# Antibody Fv variants against a YdhG-like domain

The target was a YdhG-like domain-containing protein from *Pseudonocardia*.

Target sequence: MPATASVDEQLHALLSPEPPAVAELVHRLRAVVRDAHPDLGERVNSGWHGLAFHHPRGGYVVALFPRDGGVNVGFEHGGDLPDPHGRLLGRGRTRDVRVEVGAGPDEEEVVVDYLDLAVDAALDRADHKAAARRR

Starting Fv: VH: QVQLVQSGAEVKKPGSSVKVSCKASGGTSSYQLFSWVRQAPGQGLEYLGYIWLNRGRPRYNQKFKGRVTITADKSTSTAYMELSSLRSEDTAVYYCARWDYPSKGGYETLYWGQGTMVTVSS VL: DVVMTQSPLSLPVTLGQPASISCRSSQSLLEDNGSITLYWFQQRPGQSPRRLIYKVSNRDSGVPDRFSGSGSGTDFTLKISRVEAEDVGVYYCMQFSFFPSTFGQGTKLEIK

The two are predicted to dock like this:
């Protein structure tokens, strides 16, 4: 027997209880993330009920959470990011950008802006960590 | 105190390109966003796009996609905007603006360049 | 693109009297996120724009307290409690809750 199902199979299972429009939105946002940052690895997490993205050097960056009839785009270190669009929700370390069913390209571009900032911040953290180990 | 100094006025022929620079001096914020905005004579303000000084991809208003290129040079704190295939309706004052965001809580500050007049005439 | 519509486009005002400028967005800028990136700018003749109000209601540094902003959802207002001669210019609202950023058409304030 295979040791694990593919990410596509796991994502299908994750999205099976979701409304079709929400599942479609997750697939759209997944494509947006993959197109913008193809180096991110994908990992379905059934415990969180989400699709997580990890950078090989920067670690866990962002996840897509189907929630309450839409998608929360969750940034692990979102509290450290600037908020040019006023779209970062939450307290503490993490932040969410809420994306509703029916969102168009203008909303996807907002997600890409925060994603770019989050990946840059993750790489900066990784670079500082590597430099500290060499000293 | 941050100051933004833009390159000088330009007169261009239709079909050519123009590249405007915006050099920032001062400021120590962790996140610096350079926006480009234009204003045709007697008209309102129009947003072109932006770039983050560090590692950002440029973002363009769809109206100008394909004709505008926005870049930045981190080492000189300078942003650039290039507009190609110029037409007479591109005659405008081009402004850069820099948004400085704190790395933690608080609100951003905003600085404007003096503007660069670009005249497109045959 | 989110369309920002200002009214009036021309605003003659008697010195010392109040002025009010309306800005309406083509879609709601309000979310339960607690932050709406709606700005007001002033442009005096021959000058670069100057930010007056950030995030709906917050005065920028150095802006006189006769300027105030309010609103939510799709409807936003800039008020000047007592117009002074130095207030002559064009006023713009701008949103950045959605990309691209978009401006209203401008409201030209002038003294009668």
């Amino acid at each position: 027997m295979p040791a694990t199902a593919s990410v596509d199979e796991q994502l299908h299972a994750l999205l099976s209880p979701e409304p079709p429009a929400v599942a479609e939105l997750v697939h759209r946002l997944r494509a947006v993330v993959r197109d913008a940052h193809p180096d991110l690895g994908e990992r379905v997490n059934s415990g969180w009920h989400g699709l997580a993205f990890h950078h090989p050097r920067g670690g866990y960056v962002v996840a897509l959470f189907p929630r309450d009839g839409g998608v929360n785009v969750g940034f692990e270190h979102g509290g450290d990011l600037p908020d040019p669009h006023g779209r970062l929700l939450g307290r503490g370390r993490t932040r969410d950008v809420r994306v509703e069913v029916g969102a168009g390209p203008d909303e996807e571009e907002v997600v890409v802006d925060y994603l770019d900032l989050a990946v840059d911040a993750a790489l900066d953290r990784a670079d500082h960590k590597a430099a500290a180990r060499r000293r | 105190q941050v100051q933004l100094v833009q390159s000088g006025a330009e007169v261009k022929k239709p079909g050519s390109s123009v590249k405007v620079s915006c050099k920032a001096s001062g400021g120590t914020s962790s996140y610096q966003l350079f926006s480009w905005v234009r204003q045709a004579p007697g008209q309102g303000l129009e947003y072109l796009g932006y770039i983050w000084l560090n590692r950002g991809r440029p973002r363009y208003n769809q109206k100008f996609k394909g004709r505008v290129t926005i870049t930045a040079d981190k080492s000189t704190s300078t942003a650039y905007m290039e507009l190609s295939s110029l037409r007479s309706e591109d005659t405008a004052v081009y402004y850069c603006a820099r948004w400085d965001y704190p790395s933690k809580g608080g609100y951003e500050t905003l600085y404007w360049g003096q503007g660069t007049m670009v005249t497109v005439s045959s | 693109d989110v369309v920002m519509t200002q009214s009036p486009l021309s605003l003659p005002v008697t010195l010392g009297q109040p002025a009010s400028i309306s800005c309406r967005s083509s879609q709601s800028l309000l979310e339960d996120n607690g932050s709406i990136t709606l700005y007001w700018f002033q442009q005096r003749p021959g000058q670069s724009p100057r930010r007056l109000i950030y995030k709906v209601s917050n005065r920028d540094s150095g802006v006189p307290d006769r300027f105030s902003g309010s609103g939510s959802g799709t409807d936003f207002t800039l008020k000047i409690s007592r117009v002074e001669a130095e207030d002559v210019g064009v006023y713009y609202c701008m949103q950045f809750s959605f990309f691209p950023s978009t401006f209203g058409q401008g409201t030209k304030l002038e003294i009668k």

All structures and effects described here were computational predictions, and none was confirmed by experiment.

## CDR-H2 and the aromatic contacts

With VH W52H + R59N in place (numbered sequentially along each chain), the Fv was predicted to bind far worse. In the parent sequence, Trp52 had packed against target Pro82, Pro84 and Leu117 and hydrogen-bonded to Asp113, while Arg59 formed a salt bridge with target Glu109. The variant could not be placed reliably on the target, and either the smaller ring or the lost charge may have been responsible.

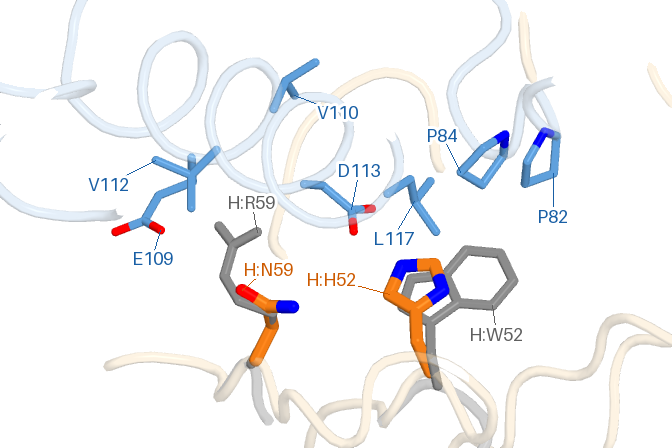
VH W52H + R59N overlaid on the parent pose, with old side chains gray, new ones orange, and target residues, including Pro82, Pro84, Glu109 and Asp113, blue. Here and below, any dashes link polar atoms that lie close in one sampled model; the text counts only contacts that most of the models share.

Given VH R57D, expected binding was greatly diminished. Arg57 of CDR-H2 had lain against target Ala36 and Val112 and paired with Asp116. No dependable pose emerged, but a carboxylate facing Asp116 would probably have turned attraction into repulsion.

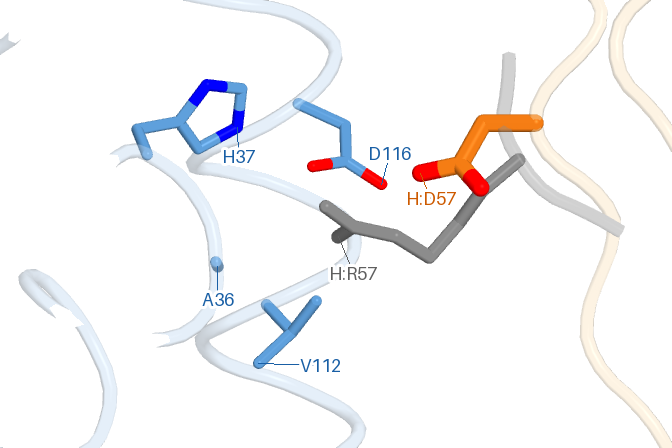
VH R57D overlaid on the parent pose beside target Ala36, His37, Val112 and Asp116.

VH G56H + R57S seemed not to matter for predicted binding. Neither new residue held a steady contact and VH Trp52 lost its hydrogen bond, although VL Phe99 gained packing against target His85. The Arg57 salt bridge was thus apparently dispensable, at least alongside His56. The parent sequence was kept.

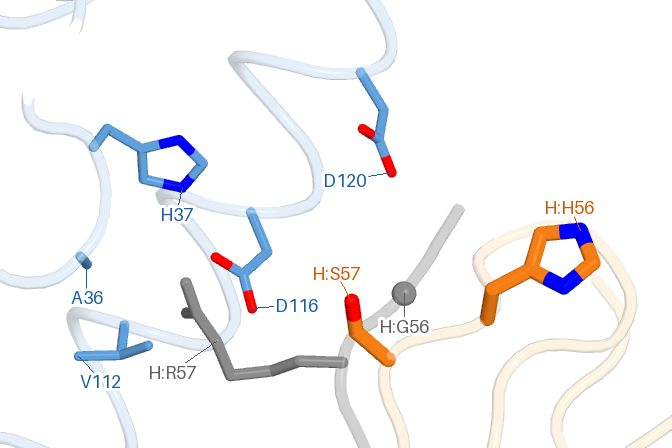
VH G56H + R57S near target Ala36, Val112, Asp116 and Asp120.

Once VH Y101E was in the sequence, predicted affinity was far lower, with no reliable pose. Tyr101 of CDR-H3 had rested on target Pro82 and Pro84. Aromatic rings pack well against proline, and glutamate presumably gave up that fit while bringing negative charge to an acidic surface.

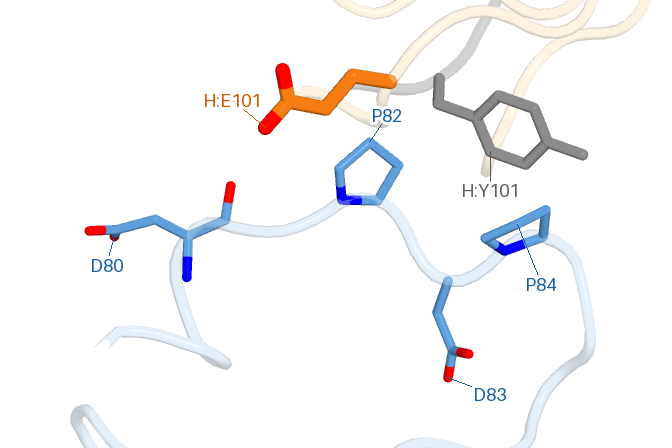
VH Y101E with target Asp80, Pro82, Asp83 and Pro84.

When it came to VL F96V, modelled binding stayed about where it was. Phe96 of CDR-L3 had packed against target Pro84 and His85, whereas valine only grazed Pro84. A new salt bridge between VH Arg55 and target Asp120 may have offset the loss. The substitution was not retained.

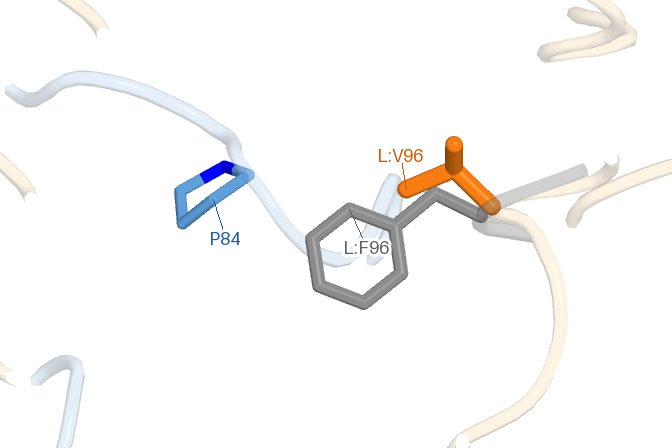
VL F96V beside target Pro84, with the parent Fv overlaid on the new pose.

With VH Y50N + Y101L, the Fv was predicted to bind much more weakly. The pair removed both the hydrogen bond from CDR-H2 Tyr50 to target Asp113 and the ring covering the target prolines. The pose was uncertain, and the two losses could not be weighed separately.

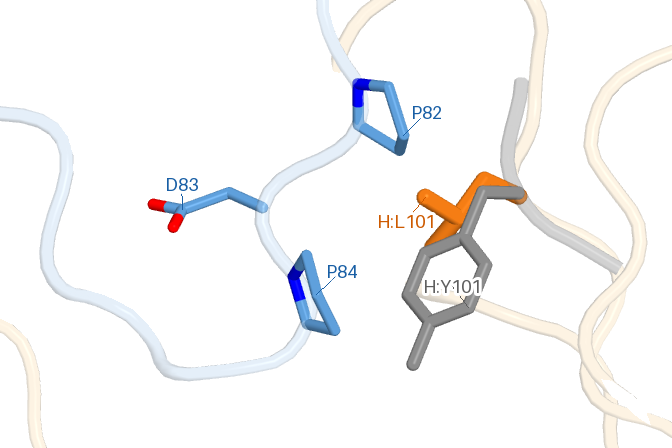
VH Y101L overlaid on the parent pose at target Pro82, Asp83 and Pro84.

## The edges of the interface

Given VH S30R + VL F98H, expected binding improved, and this variant became the parent sequence. Ser30 of CDR-H1 had made no stable contact, but arginine reached the target's acidic helix, forming salt bridges with Asp120 and Asp124 and a hydrogen bond to the Asp120 backbone. In CDR-L3, His98 gave up only marginal contacts, while VH Trp52 lost its packing on target Pro82. The new charge pairs offered the likeliest explanation, although neither substitution was tested alone.

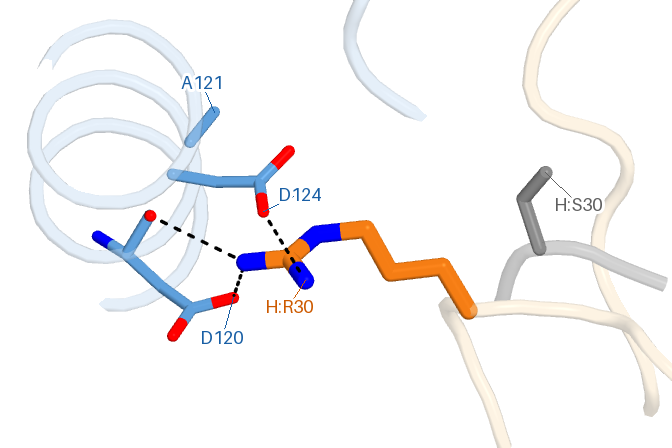
VH S30R with target Asp120, Ala121 and Asp124.

VH S103R appeared to make little difference to computed binding and was not kept. Serine and arginine at this CDR-H3 position both merely brushed target Asp80, suggesting that added positive charge achieved little without a well-placed partner.

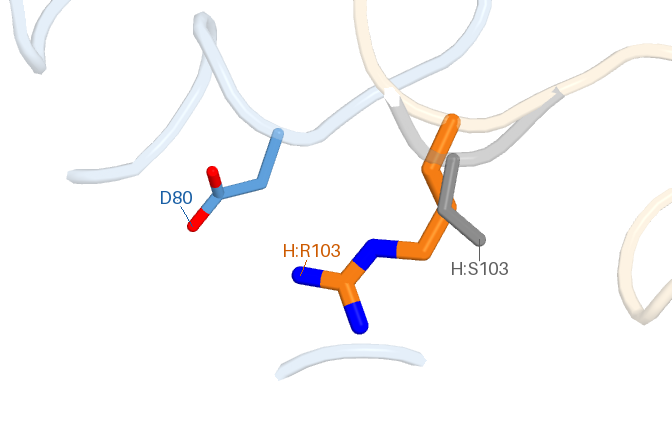
VH S103R beside target Asp80.

Once VH R55Y + VL D32Y was introduced, predicted affinity was essentially unchanged, and the parent sequence stood. Tyr55 exchanged a salt bridge with target Asp120 for packing along Asp116, Leu117 and Asp120. Tyr32 of CDR-L1 still lay against target Arg87 and Leu89 but lacked the aspartate's salt bridge to Arg87 and backbone hydrogen bond to Gly86. Gains elsewhere, including a salt bridge from VH Arg59 to target Asp116, may have balanced the losses.

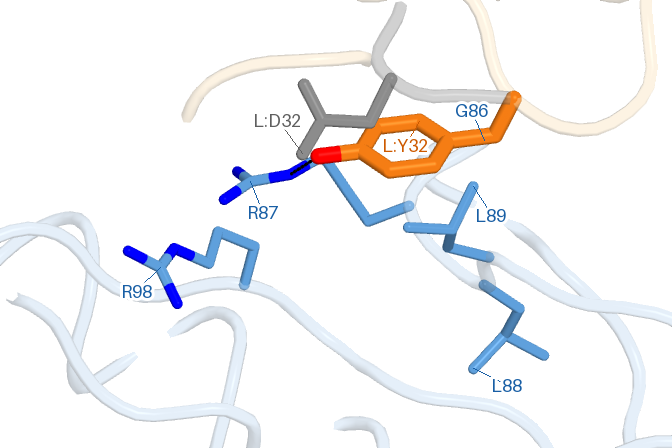
VL D32Y with target Gly86, Arg87, Leu88, Leu89 and Arg98.

As for VL S35T, modelled binding remained about the same, and the substitution was set aside. Both residues only skimmed target Gly86 from CDR-L1, so the added methyl group apparently had little to engage.

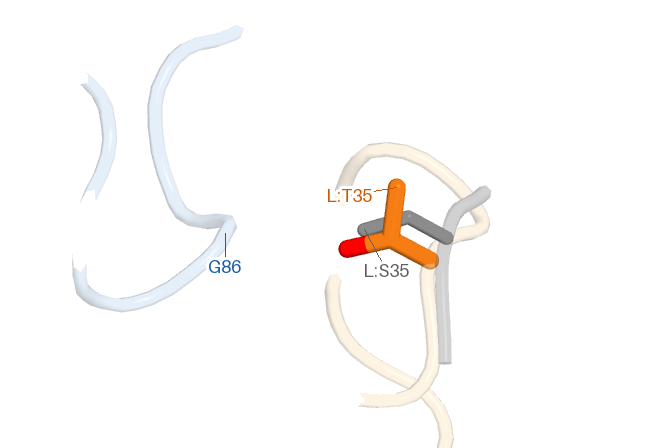
VL S35T beside target Gly86.

## The VH face of the interface

With VH Y50M + Y101N in place, the Fv was predicted to bind far worse and had no trustworthy pose. Methionine lacked the hydroxyl that had bonded to target Asp113, and asparagine offered no ring to Pro82 and Pro84. Either loss could have accounted for the result.

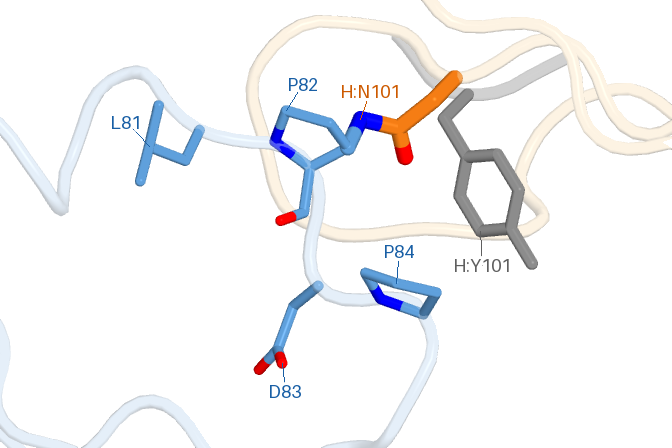
VH Y101N with target Leu81, Pro82, Asp83 and Pro84.

Given VH R57L, expected binding was sharply diminished, again without a reliable pose. Leucine could not pair with target Asp116, but neither could the serine tolerated earlier alongside VH His56. A branched hydrophobic group may have suited this acidic site less than a small polar one, or His56 may have compensated in that variant.

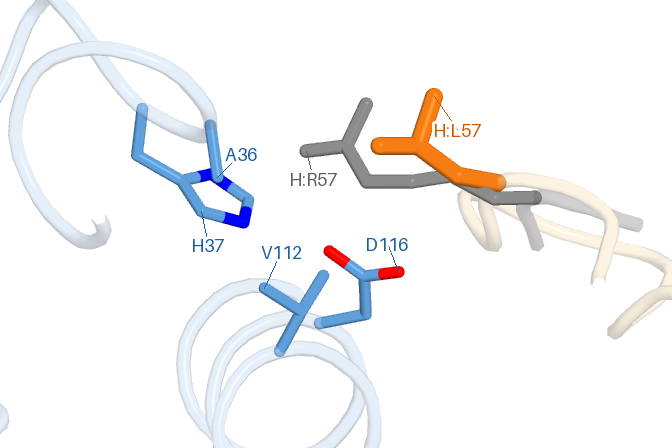
VH R57L near target Ala36, His37, Val112 and Asp116.

VH R55D seemed to hurt predicted binding severely. Arg55 of CDR-H2 had paired with target Asp120, yet the variant containing Tyr55 had lost that bridge at no net cost. Although the pose was unresolved, repulsion from target Asp116 and Asp120 was therefore the more plausible cause.

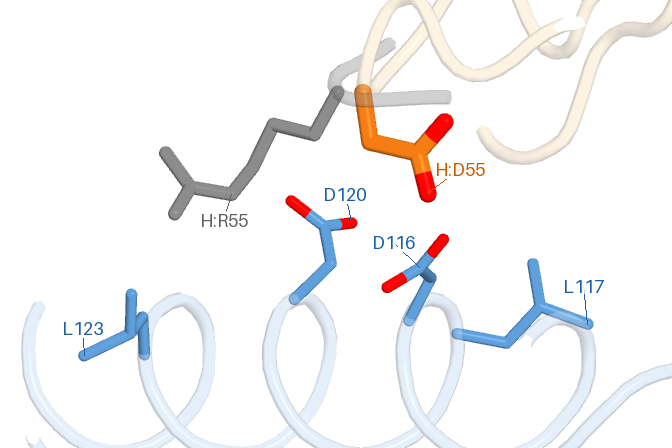
VH R55D overlaid on the parent pose beside target Asp116, Leu117, Asp120 and Leu123.

Once VH R57S + Y101R was in the sequence, computed affinity was far lower and the Fv could not be placed with confidence. Ser57 had been tolerated in another context, whereas every variant lacking Tyr101 had fared badly. This implicated the lost packing on the target prolines without isolating it. The parent sequence still carried only VH S30R + VL F98H.

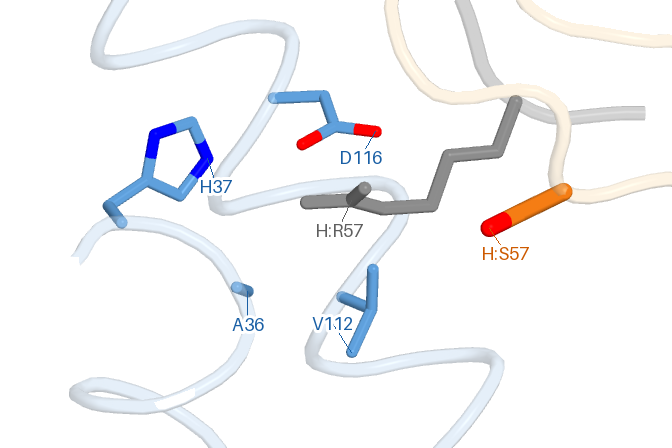
VH R57S with target Ala36, His37, Val112 and Asp116.

## CDR-L1 and the target loop around His85

When it came to VL T37L, predicted binding got better, and the substitution was carried forward. Thr37 had touched target His85 in the starting Fv but held no steady contact in the current parent sequence. Leucine packed against that histidine, probably because its longer nonpolar side chain spanned the gap. VH Arg59 also gained a salt bridge with target Asp106.

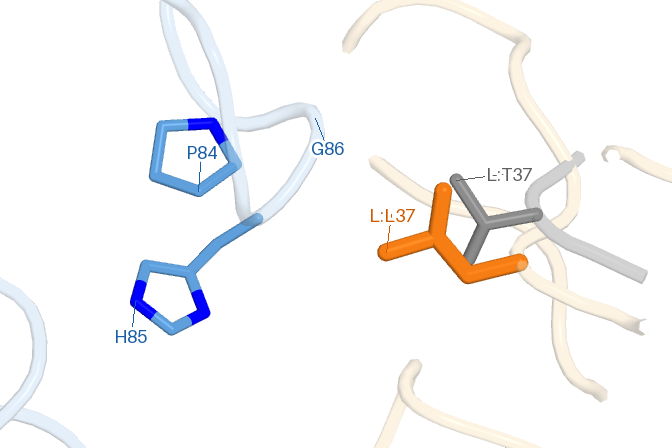
VL T37L with target Pro84, His85 and Gly86.

With VH Y31F + VL L37V, the Fv was predicted to bind worse, so the parent sequence was retained. Phe31 of CDR-H1 preserved the packing on target Pro82 and Leu117, but the shorter Val37 lost His85 and only grazed Pro84. The bridge from VH Arg59 to target Asp106 also disappeared. These changes pointed to the valine, though a role for the missing tyrosine hydroxyl could not be excluded.

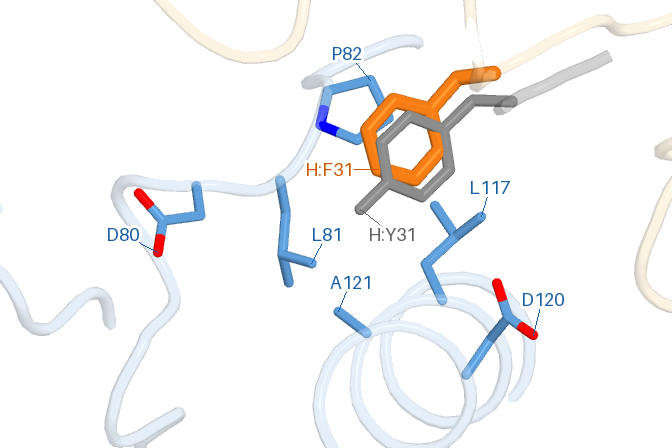
VH Y31F among target residues including Pro82, Leu117 and Asp120.

Given VH R55S + VL E31Q, expected binding improved, and both substitutions were kept. Ser55 stayed against target Asp116 but lacked the hydrogen bond to His37 that Arg55 made in this parent sequence. In CDR-L1, Glu31 had packed against target His85 and Gly86; glutamine kept the Gly86 contact and hydrogen-bonded to the His85 backbone. VH Trp52 also gained packing on target Asp113. Replacing a carboxylate with a neutral hydrogen-bond donor plausibly suited this loop, but the two substitutions were not separated.

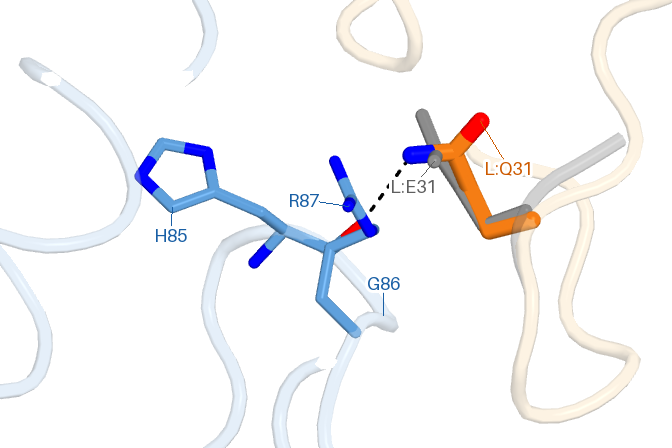
VL E31Q with target His85, Gly86 and Arg87.

## The interface as a whole

The best variant combined VH S30R + R55S with VL E31Q + T37L + F98H. It was predicted to bind far better than the starting Fv, through a confidently modelled interface.

Final Fv: VH: QVQLVQSGAEVKKPGSSVKVSCKASGGTSRYQLFSWVRQAPGQGLEYLGYIWLNSGRPRYNQKFKGRVTITADKSTSTAYMELSSLRSEDTAVYYCARWDYPSKGGYETLYWGQGTMVTVSS VL: DVVMTQSPLSLPVTLGQPASISCRSSQSLLQDNGSILLYWFQQRPGQSPRRLIYKVSNRDSGVPDRFSGSGSGTDFTLKISRVEAEDVGVYYCMQFSHFPSTFGQGTKLEIK

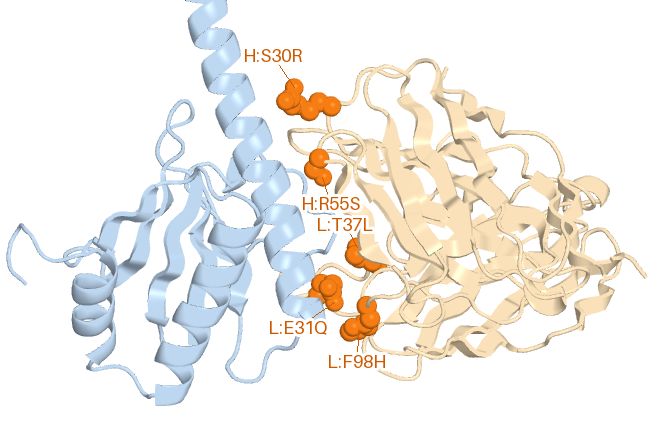
The final complex, with the target in pale blue, the Fv in pale orange and side chains that differ from the start as orange spheres.

Along the target's acidic helix, the predictions favored arginines within reach of carboxylates: VH Arg30 at Asp120 and Asp124, VH Arg57 at Asp116, and VH Arg59 at Asp106 and Glu109. Hydrogen bonds from VH Tyr50 and Trp52 to target Asp113, and from VH Asn54 to target Asp120, completed this face. VH position 55 accommodated arginine or, in paired substitutions, tyrosine or serine.

At the adjoining target loop, they favored aromatic rings over Pro82 and Pro84, supplied by VH Tyr31, Trp52 and Tyr101, and a leucine at VL position 37 against target His85. VL Gln31, Asp32 and Asn33 hydrogen-bonded to the loop backbone, while VL Asp32 paired with target Arg87 and VH Lys104 with target Asp80.

The predictions disfavored acidic residues at VH positions 55, 57 and 101, and leucine at VH position 57. Every variant that replaced VH Tyr50, Trp52, Arg59 or Tyr101 also fared far worse, although of these only Tyr101 was changed alone. Substitutions at the glancing contacts of VH position 103 and VL position 35 brought no predicted gain.